# Side-chain swaps in a nanobody against a SiaC family protein

The starting design was a 121-residue nanobody (VHH), modelled against a SiaC family regulatory phosphoprotein domain-containing protein from Desulfobacterales.

Target sequence: MDNLNIQQTENSLAVSFNATSGVMRVEGVSYPEDPMVFFVSLKTWLRDYMAKIRGPLTLDLKLDYLNSSSTKCLLDFIETLEDYHNNGADVKINWYYDEDDDNIEEMGEDLAEDLSVPFNLIVC

Starting nanobody: QVQLVESGGGLVQAGGSLRLSCAASGYTDNIHVMGWFRQAPGKEREGVAAMDVEGGDALYADSVKGRFTISRDKGKNTVYLQMDSLKPEDTATYYCAALVIVSPNIPKLHWGQGTQVTVSS

Computed backbone of the complex, before any changes:
Amino acid sequence: MDNLNIQQTENSLAVSFNATSGVMRVEGVSYPEDPMVFFVSLKTWLRDYMAKIRGPLTLDLKLDYLNSSSTKCLLDFIETLEDYHNNGADVKINWYYDEDDDNIEEMGEDLAEDLSVPFNLIVC
Amino acid sequence: QVQLVESGGGLVQAGGSLRLSCAASGYTDNIHVMGWFRQAPGKEREGVAAMDVEGGDALYADSVKGRFTISRDKGKNTVYLQMDSLKPEDTATYYCAALVIVSPNIPKLHWGQGTQVTVSS
Repeated sequence: MDNLNIQQTENSLAVSFNATSGVMRVEGVSYPEDPMVFFVSLKTWLRDYMAKIRGPLTLDLKLDYLNSSSTKCLLDFIETLEDYHNNGADVKINWYYDEDDDNIEEMGEDLAEDLSVPFNLIVC
Repeated sequence: QVQLVESGGGLVQAGGSLRLSCAASGYTDNIHVMGWFRQAPGKEREGVAAMDVEGGDALYADSVKGRFTISRDKGKNTVYLQMDSLKPEDTATYYCAALVIVSPNIPKLHWGQGTQVTVSS
């Protein structure tokens, strides 16, 4: 299966999903008019990987800002990963935040509290 | 360039059904996702449904799950929105959108002109 690469724009996320390594990187800001179209591409790749490769997955998130609709889409994506982990797969999530960004740190802490998948909060 | 033309809007009573169509033409080989958005007067535009053009998963807004179905004709570059059990709250201008990824992986979102859906109580 192919890798997924999407270049960052001023209001949408950069994406680099690697089928060989199982590393999924998402970074930047998201306040597009509708994130649903963007996130369906990410979710389709994830389900294809889970069906065809069935390998380990690492999700690296370095987010500067998410609007509420993007946050909802991200949560749906993370729940799909949580389900994969609960079915025995090797999954971890790395949440990167700037030391001075209290909002992103708090979002990561809240997510980590609700998840059974390994979730690492990483200051950068 | 990609051009998107919507059709199938109109006036319908609550509980009724409509089927929207969106035909894509022009530079369609690089379309990755097609979807439907809507905007009611005084509200922000919101996503309704979207699907990957190679098949597979679709996403739906919570307010339309179980009532709306997105589908496509693989060979025709046409996407459909089947809207069942319509409610007055579904009244909006409905827009077709296509996500195109151009070299070197730059996402661009293309929009149709919109079609009006009015659901009377």

Residues are numbered sequentially along each chain, not by an antibody scheme. Every structure here, and every gain, loss or tie in binding, was computed rather than measured.

The nanobody sat along the target helix running from Met36 to Arg47. Its Val33, Ala50, Leu59 and Leu99 covered a greasy face that included target Met36, Val37 and Val40. Binder Arg45 and Asp57 formed salt bridges with target Glu33 and Arg47, respectively. CDR3 reached the target's N-terminal stretch, where binder Ile101, Asn105 and Pro107 met target Ile6. Each mutant was built on, and compared with, the best design so far, called the working design.

## 1. L99W and I101F

When it came to L99W with I101F, predicted binding stayed about where it was. In CDR3, Leu99 had touched target Val37, and tryptophan also reached Ile6, Phe38 and Ser41. Phe101 simply took over the contact with target Ile6, while binder Pro107 lost target Thr9. Covering more surface brought no net benefit, and neither swap was kept.

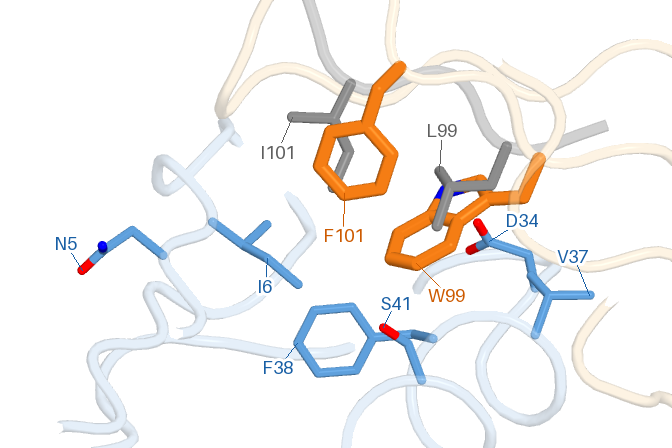
L99W and I101F near target Ile6, Val37, Phe38 and Ser41, with old side chains gray, new ones orange and target residues blue. Each close-up shows one of several predicted models, with close polar atoms joined by dashes; the text follows the consensus of the predictions, so the two can differ.

## 2. D52F and N105R

It seemed that D52F and N105R together were strongly unfavorable to predicted binding. Asp52 in CDR2 had rested on target Thr44. Asn105 in CDR3 had lain against target Asn5 and Ile6, sharing a backbone hydrogen bond with Gln7. The mutant could not be placed reliably, so although either larger side chain might have caused crowding, the blame could not be divided.

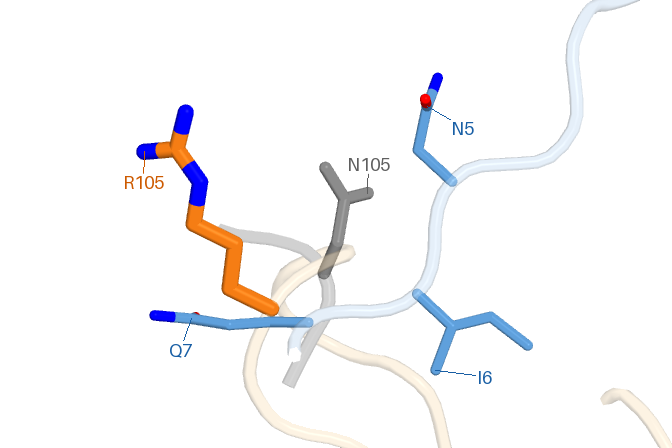
N105R laid onto the earlier design's pose, beside target Asn5, Ile6 and Gln7.

## 3. P107L

Predicted affinity following P107L fell sharply against the working design. Pro107 in CDR3 had nestled against target Ile6 and Thr9, and leucine left no dependable binding mode. Both residues are hydrophobic, but proline also restrains the backbone, which may have mattered here.

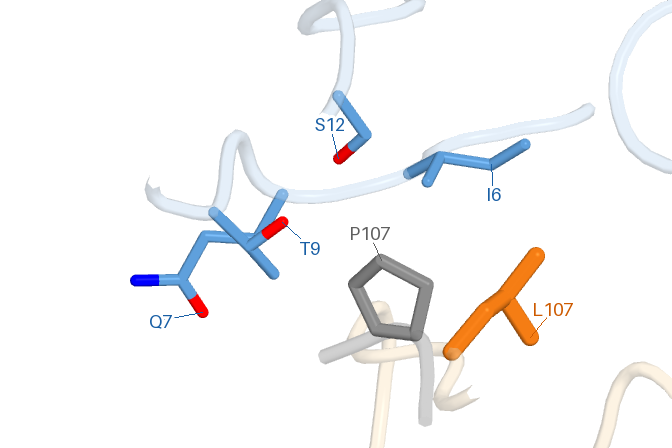
P107L beside target Ile6, Gln7, Thr9 and Ser12.

## 4. H32N

With H32N, modelled binding was essentially unchanged. His32 in CDR1 had no consistent partner, and asparagine only grazed target Ser41. That fitted a position at the rim of the interface, and the starting sequence remained the working design.

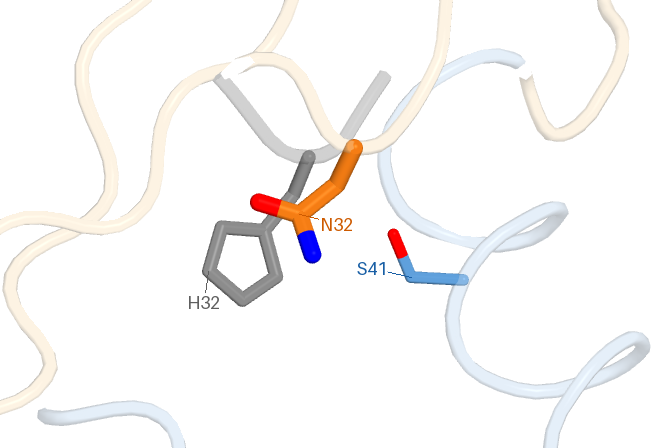
H32N near target Ser41.

## 5. H32N and G55S

Pairing H32N with G55S appeared favorable to predicted binding. Gly55 in CDR2 had only brushed target Thr44, whereas serine hydrogen-bonded to it, and binder Asp57 gained a hydrogen bond to the same threonine. Asn32 made no lasting contact. Since H32N alone had been neutral, the serine probably supplied the gain, its small hydroxyl suiting this polar spot on the helix. Both swaps entered the working design.

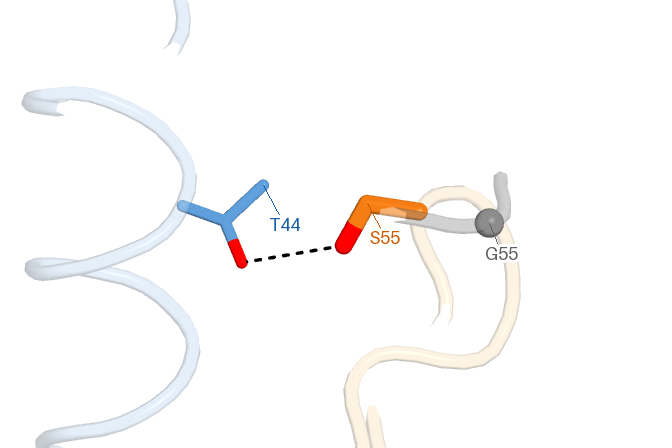
G55S beside target Thr44.

## 6. A58L

Computed affinity after A58L dropped steeply. Ala58 in CDR2 had made only glancing contact with target Val40, and the leucine mutant had no trustworthy pose. So light a contact does not explain the loss, though the extra bulk might have disturbed the neighboring binder residues Asp57 and Leu59.

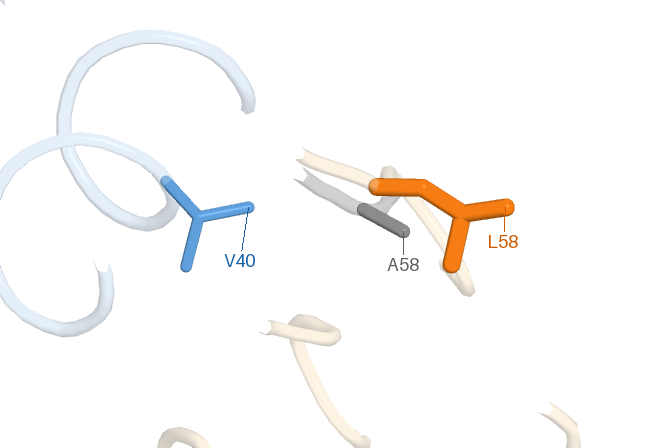
A58L near target Val40.

## 7. L99Y and I106L

As for L99Y with I106L, predicted binding got much worse. Within CDR3, Leu99 had leaned on target Val37 and Ile106 had scarcely reached target Gln7. No convincing complex emerged. Size alone was a poor explanation, since tryptophan had fitted at 99 in mutant 1. The tyrosine hydroxyl or the altered branching at 106 could have been responsible.

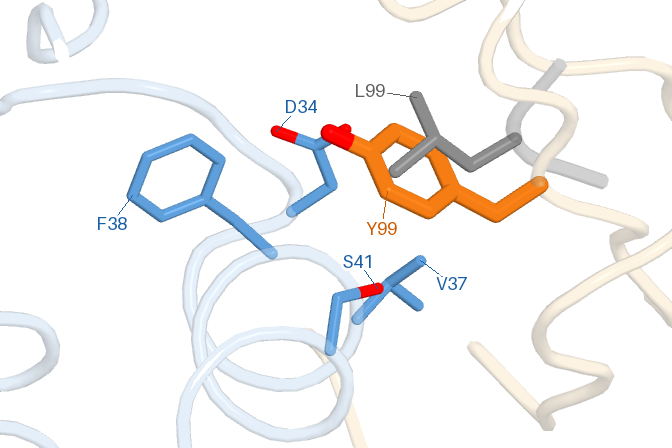
L99Y among target Asp34, Val37, Phe38 and Ser41.

## 8. P107W

Placed in the working design, P107W looked unfavorable to modelled binding. Proline's contacts with target Ile6 and Thr9 gave way to an uncertain pose. The penalty was milder than with leucine, so it did not simply track size. Losing the proline ring was the common factor.

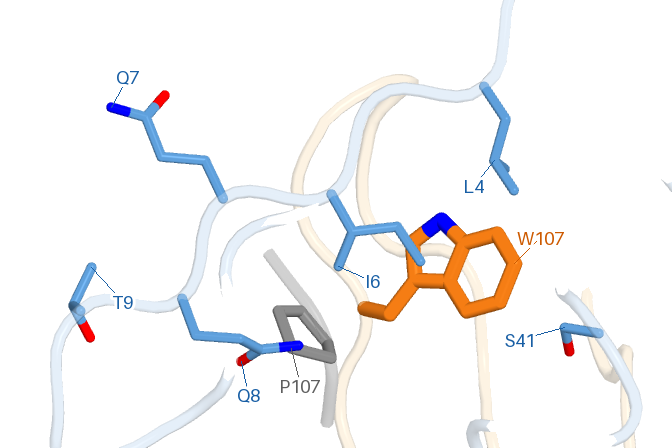
P107W near target Leu4, Ile6, Gln7, Gln8, Thr9 and Ser41.

## 9. P107A

Expected affinity following P107A decreased greatly. Alanine was unlikely to crowd target Ile6 or Thr9, yet the model again could not settle on a complex. With small, medium and large replacements all losing, the likeliest reading was that proline held CDR3 in a shape that fitted the target.

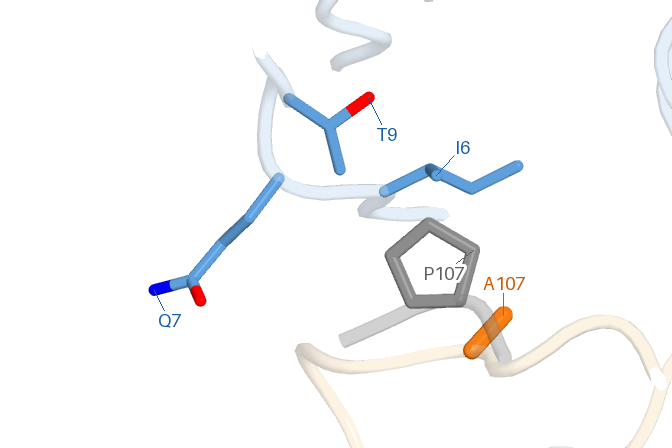
P107A beside target Ile6, Gln7 and Thr9.

## 10. V33A and N105G

When V33A and N105G went in together, predicted binding got much better. In CDR1, Ala33 kept valine's contact with target Val37 but gave up Val40. In CDR3, Gly105 shed the contacts with target Asn5 and Ile6 while retaining the backbone hydrogen bond to Gln7.

Elsewhere, binder Arg45, Ala97 and Leu99 gained packing against target Glu33, Asp34 and Phe38, respectively. Binder Phe37 lost target Val37, and binder Leu109 lost target Asp34. Trimming may have let the nanobody settle more comfortably, but neither swap was tested alone. Both were carried forward.

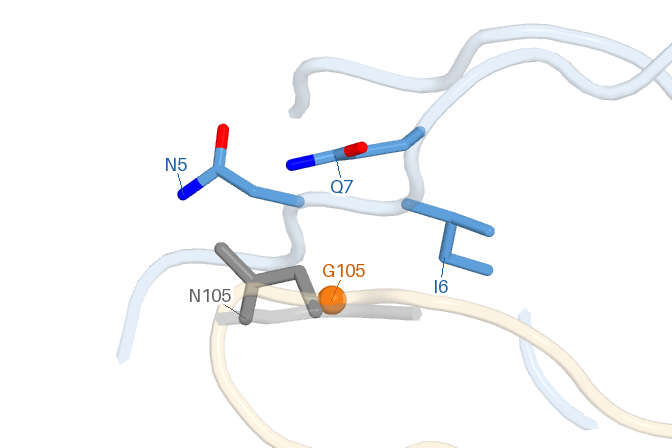
N105G beside target Asn5, Ile6 and Gln7.

## 11. S103P

It seemed that S103P favored predicted binding. Neither serine nor proline at this CDR3 position made a stable contact with the target. However, binder Pro107 now also touched target Gln7 and Phe38, and binder Asn32 hydrogen-bonded to target Ser41. The effect was presumably indirect, perhaps through a stiffer loop. Pro103 joined the working design.

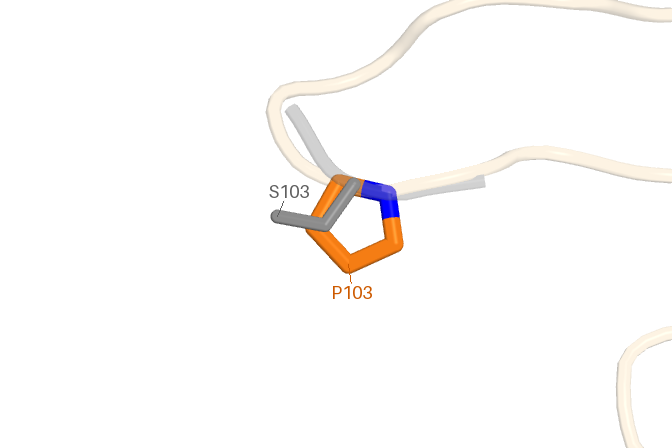
S103P, with no target residue close enough to be drawn.

## 12. A50Y and D57E

Relative to the working design, modelled affinity after A50Y and D57E fell a long way. In CDR2, Ala50 had sat against target Met36, Val37 and Val40, while Asp57 had hydrogen-bonded to target Thr44 and rested on Arg47. The mutant's placement was unreliable. Tyrosine plausibly overfilled the alanine's space, but the longer acid could also have upset the hydrogen bond.

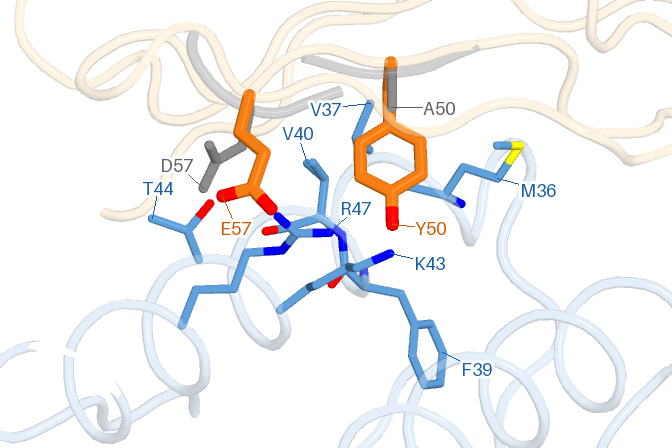
A50Y and D57E laid onto the earlier design's pose, near target Met36, Val37, Val40, Thr44 and Arg47.

## 13. L99P

For L99P, computed binding became far weaker. Leu99 had by then been touching both Val37 and Phe38 of the target, and proline produced no credible pose. It has less reach and no backbone NH, so it may have both uncovered that patch and distorted the base of CDR3.

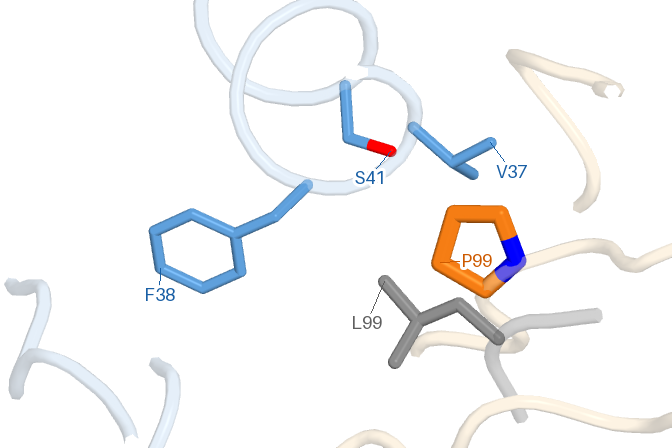
L99P near target Val37, Phe38 and Ser41.

## 14. A50V

The swap A50V appeared very unfavorable to predicted binding. Valine touched the same target residues as alanine, Met36, Val37 and Val40, and binder Phe37 regained target Val37. But binder Asn32 lost its hydrogen bond to target Ser41, and binder Ala33 and Ala97 came off target Val37 and Asp34, respectively. Two extra methyl groups seemed enough to shift the fit, consistent with the tyrosine result.

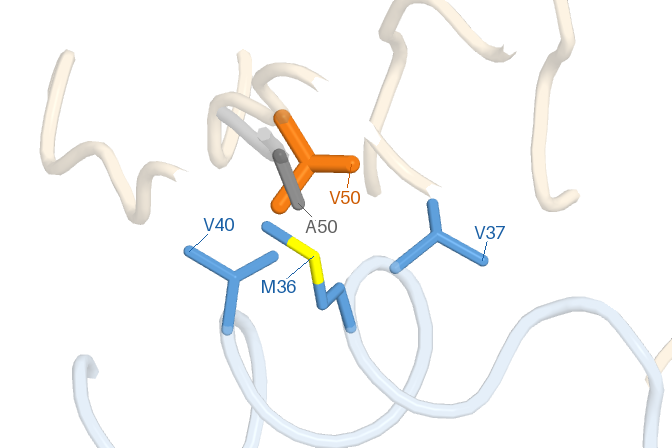
A50V against target Met36, Val37 and Val40.

## 15. G35A and S55R

Predicted affinity following G35A and S55R declined sharply. In CDR1, Gly35 had skimmed target Asp34 and Val37, and alanine pressed on Val37. Ser55, by then only lightly touching target Thr44, became an arginine that lay against Thr44 and formed a salt bridge with target Asp48, but also approached the positive target Lys52.

Binder Ala97 lost target Asp34, and binder Leu99 and Pro107 both lost target Phe38. Charge repulsion, a methyl acting as a wedge, or both may have outweighed the new salt bridge.

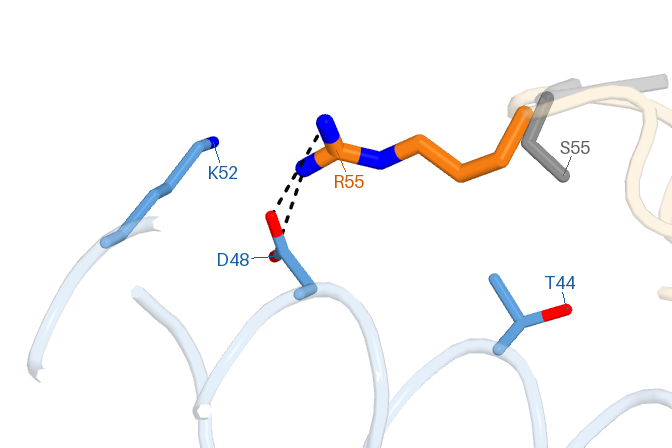
S55R near target Thr44, Asp48 and Lys52.

## 16. L99E and G105S

When it came to L99E with G105S, expected binding got far worse, and no pose could be trusted. Glutamate put a charge where leucine had covered the target's hydrophobic Val37 and Phe38, probably a costly mismatch. Serine might also have constrained the backbone where Gly105 had bonded to target Gln7. The two effects could not be separated.

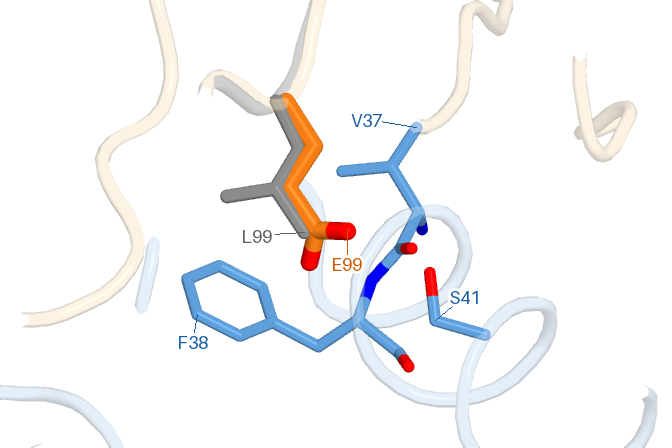
L99E laid onto the earlier design's pose, near target Val37, Phe38 and Ser41.

## 17. L109F

It seemed that L109F was of little consequence for predicted binding. Leu109 in CDR3 had rested on target Glu33, while phenylalanine instead met Ser12, Pro32, Val37 and Phe38. Binder Pro107 meanwhile lost target Gln7 and Phe38, so the ring apparently traded one set of contacts for another. Leucine was retained.

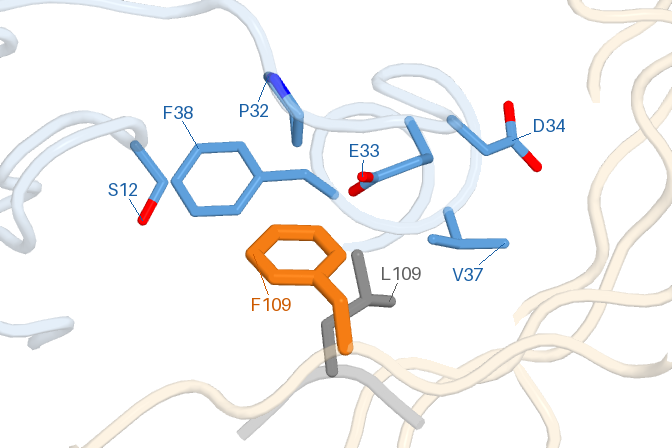
L109F among target Ser12, Pro32, Glu33, Val37 and Phe38.

## 18. D57P and L59I

Modelled affinity after D57P and L59I was much lower than for the working design. In CDR2, Pro57 still touched target Thr44 and Arg47, but lacked aspartate's hydrogen bond and negative charge. Ile59 kept target Val40 and Lys43 while exchanging Phe39 for Met36, and binder Pro107 lost target Phe38. The missing polar contact was a plausible cause, though isoleucine's different shape may have contributed.

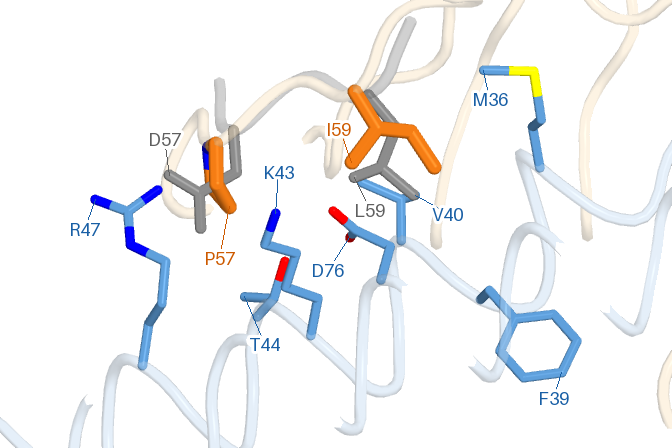
D57P and L59I near target Met36, Phe39, Val40, Lys43, Thr44 and Arg47.

## The final design and what this target wants

The best design overall was mutant 11, carrying H32N, V33A, G55S, S103P and N105G. Its interface was modelled with confidence, and its predicted binding was far better than that of the start.

Final nanobody: QVQLVESGGGLVQAGGSLRLSCAASGYTDNINAMGWFRQAPGKEREGVAAMDVESGDALYADSVKGRFTISRDKGKNTVYLQMDSLKPEDTATYYCAALVIVPPGIPKLHWGQGTQVTVSS

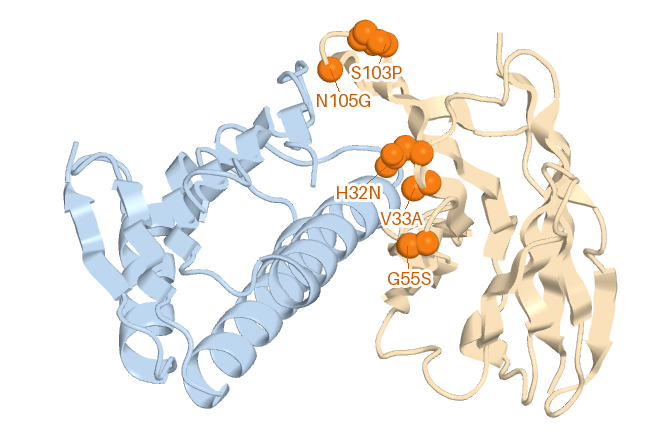
The whole final complex, with the target pale blue, the binder pale orange and side chains that differ from the start as orange spheres.

The predictions favored a close, hydrophobic fit over target Met36 through Val40. That meant alanine at binder 50, with leucines at 59 and 99. Alanine at 33 and glycine at 35 also belonged to the best design, though each was only varied alongside another swap.

Around that patch, they favored compact polar partners: binder Asn32 by target Ser41, and Ser55 and Asp57 by target Thr44, with the acid near Arg47. Framework Phe37, Arg45 and Trp111, never varied, covered target Glu33, with Arg45 supplying the opposite charge.

At the target's N-terminal stretch, they favored CDR3 with Ile101 on target Ile6, Gly105 bonding through its backbone to target Gln7, and prolines at 103 and 107.

The predictions argued against replacing binder Pro107, enlarging Ala50 or Ala58, and putting proline, or probably a charge, at 99. Larger rings at 99, 101 and 109 brought no predicted gain, and the biggest improvement came from a pair of swaps that made side chains smaller.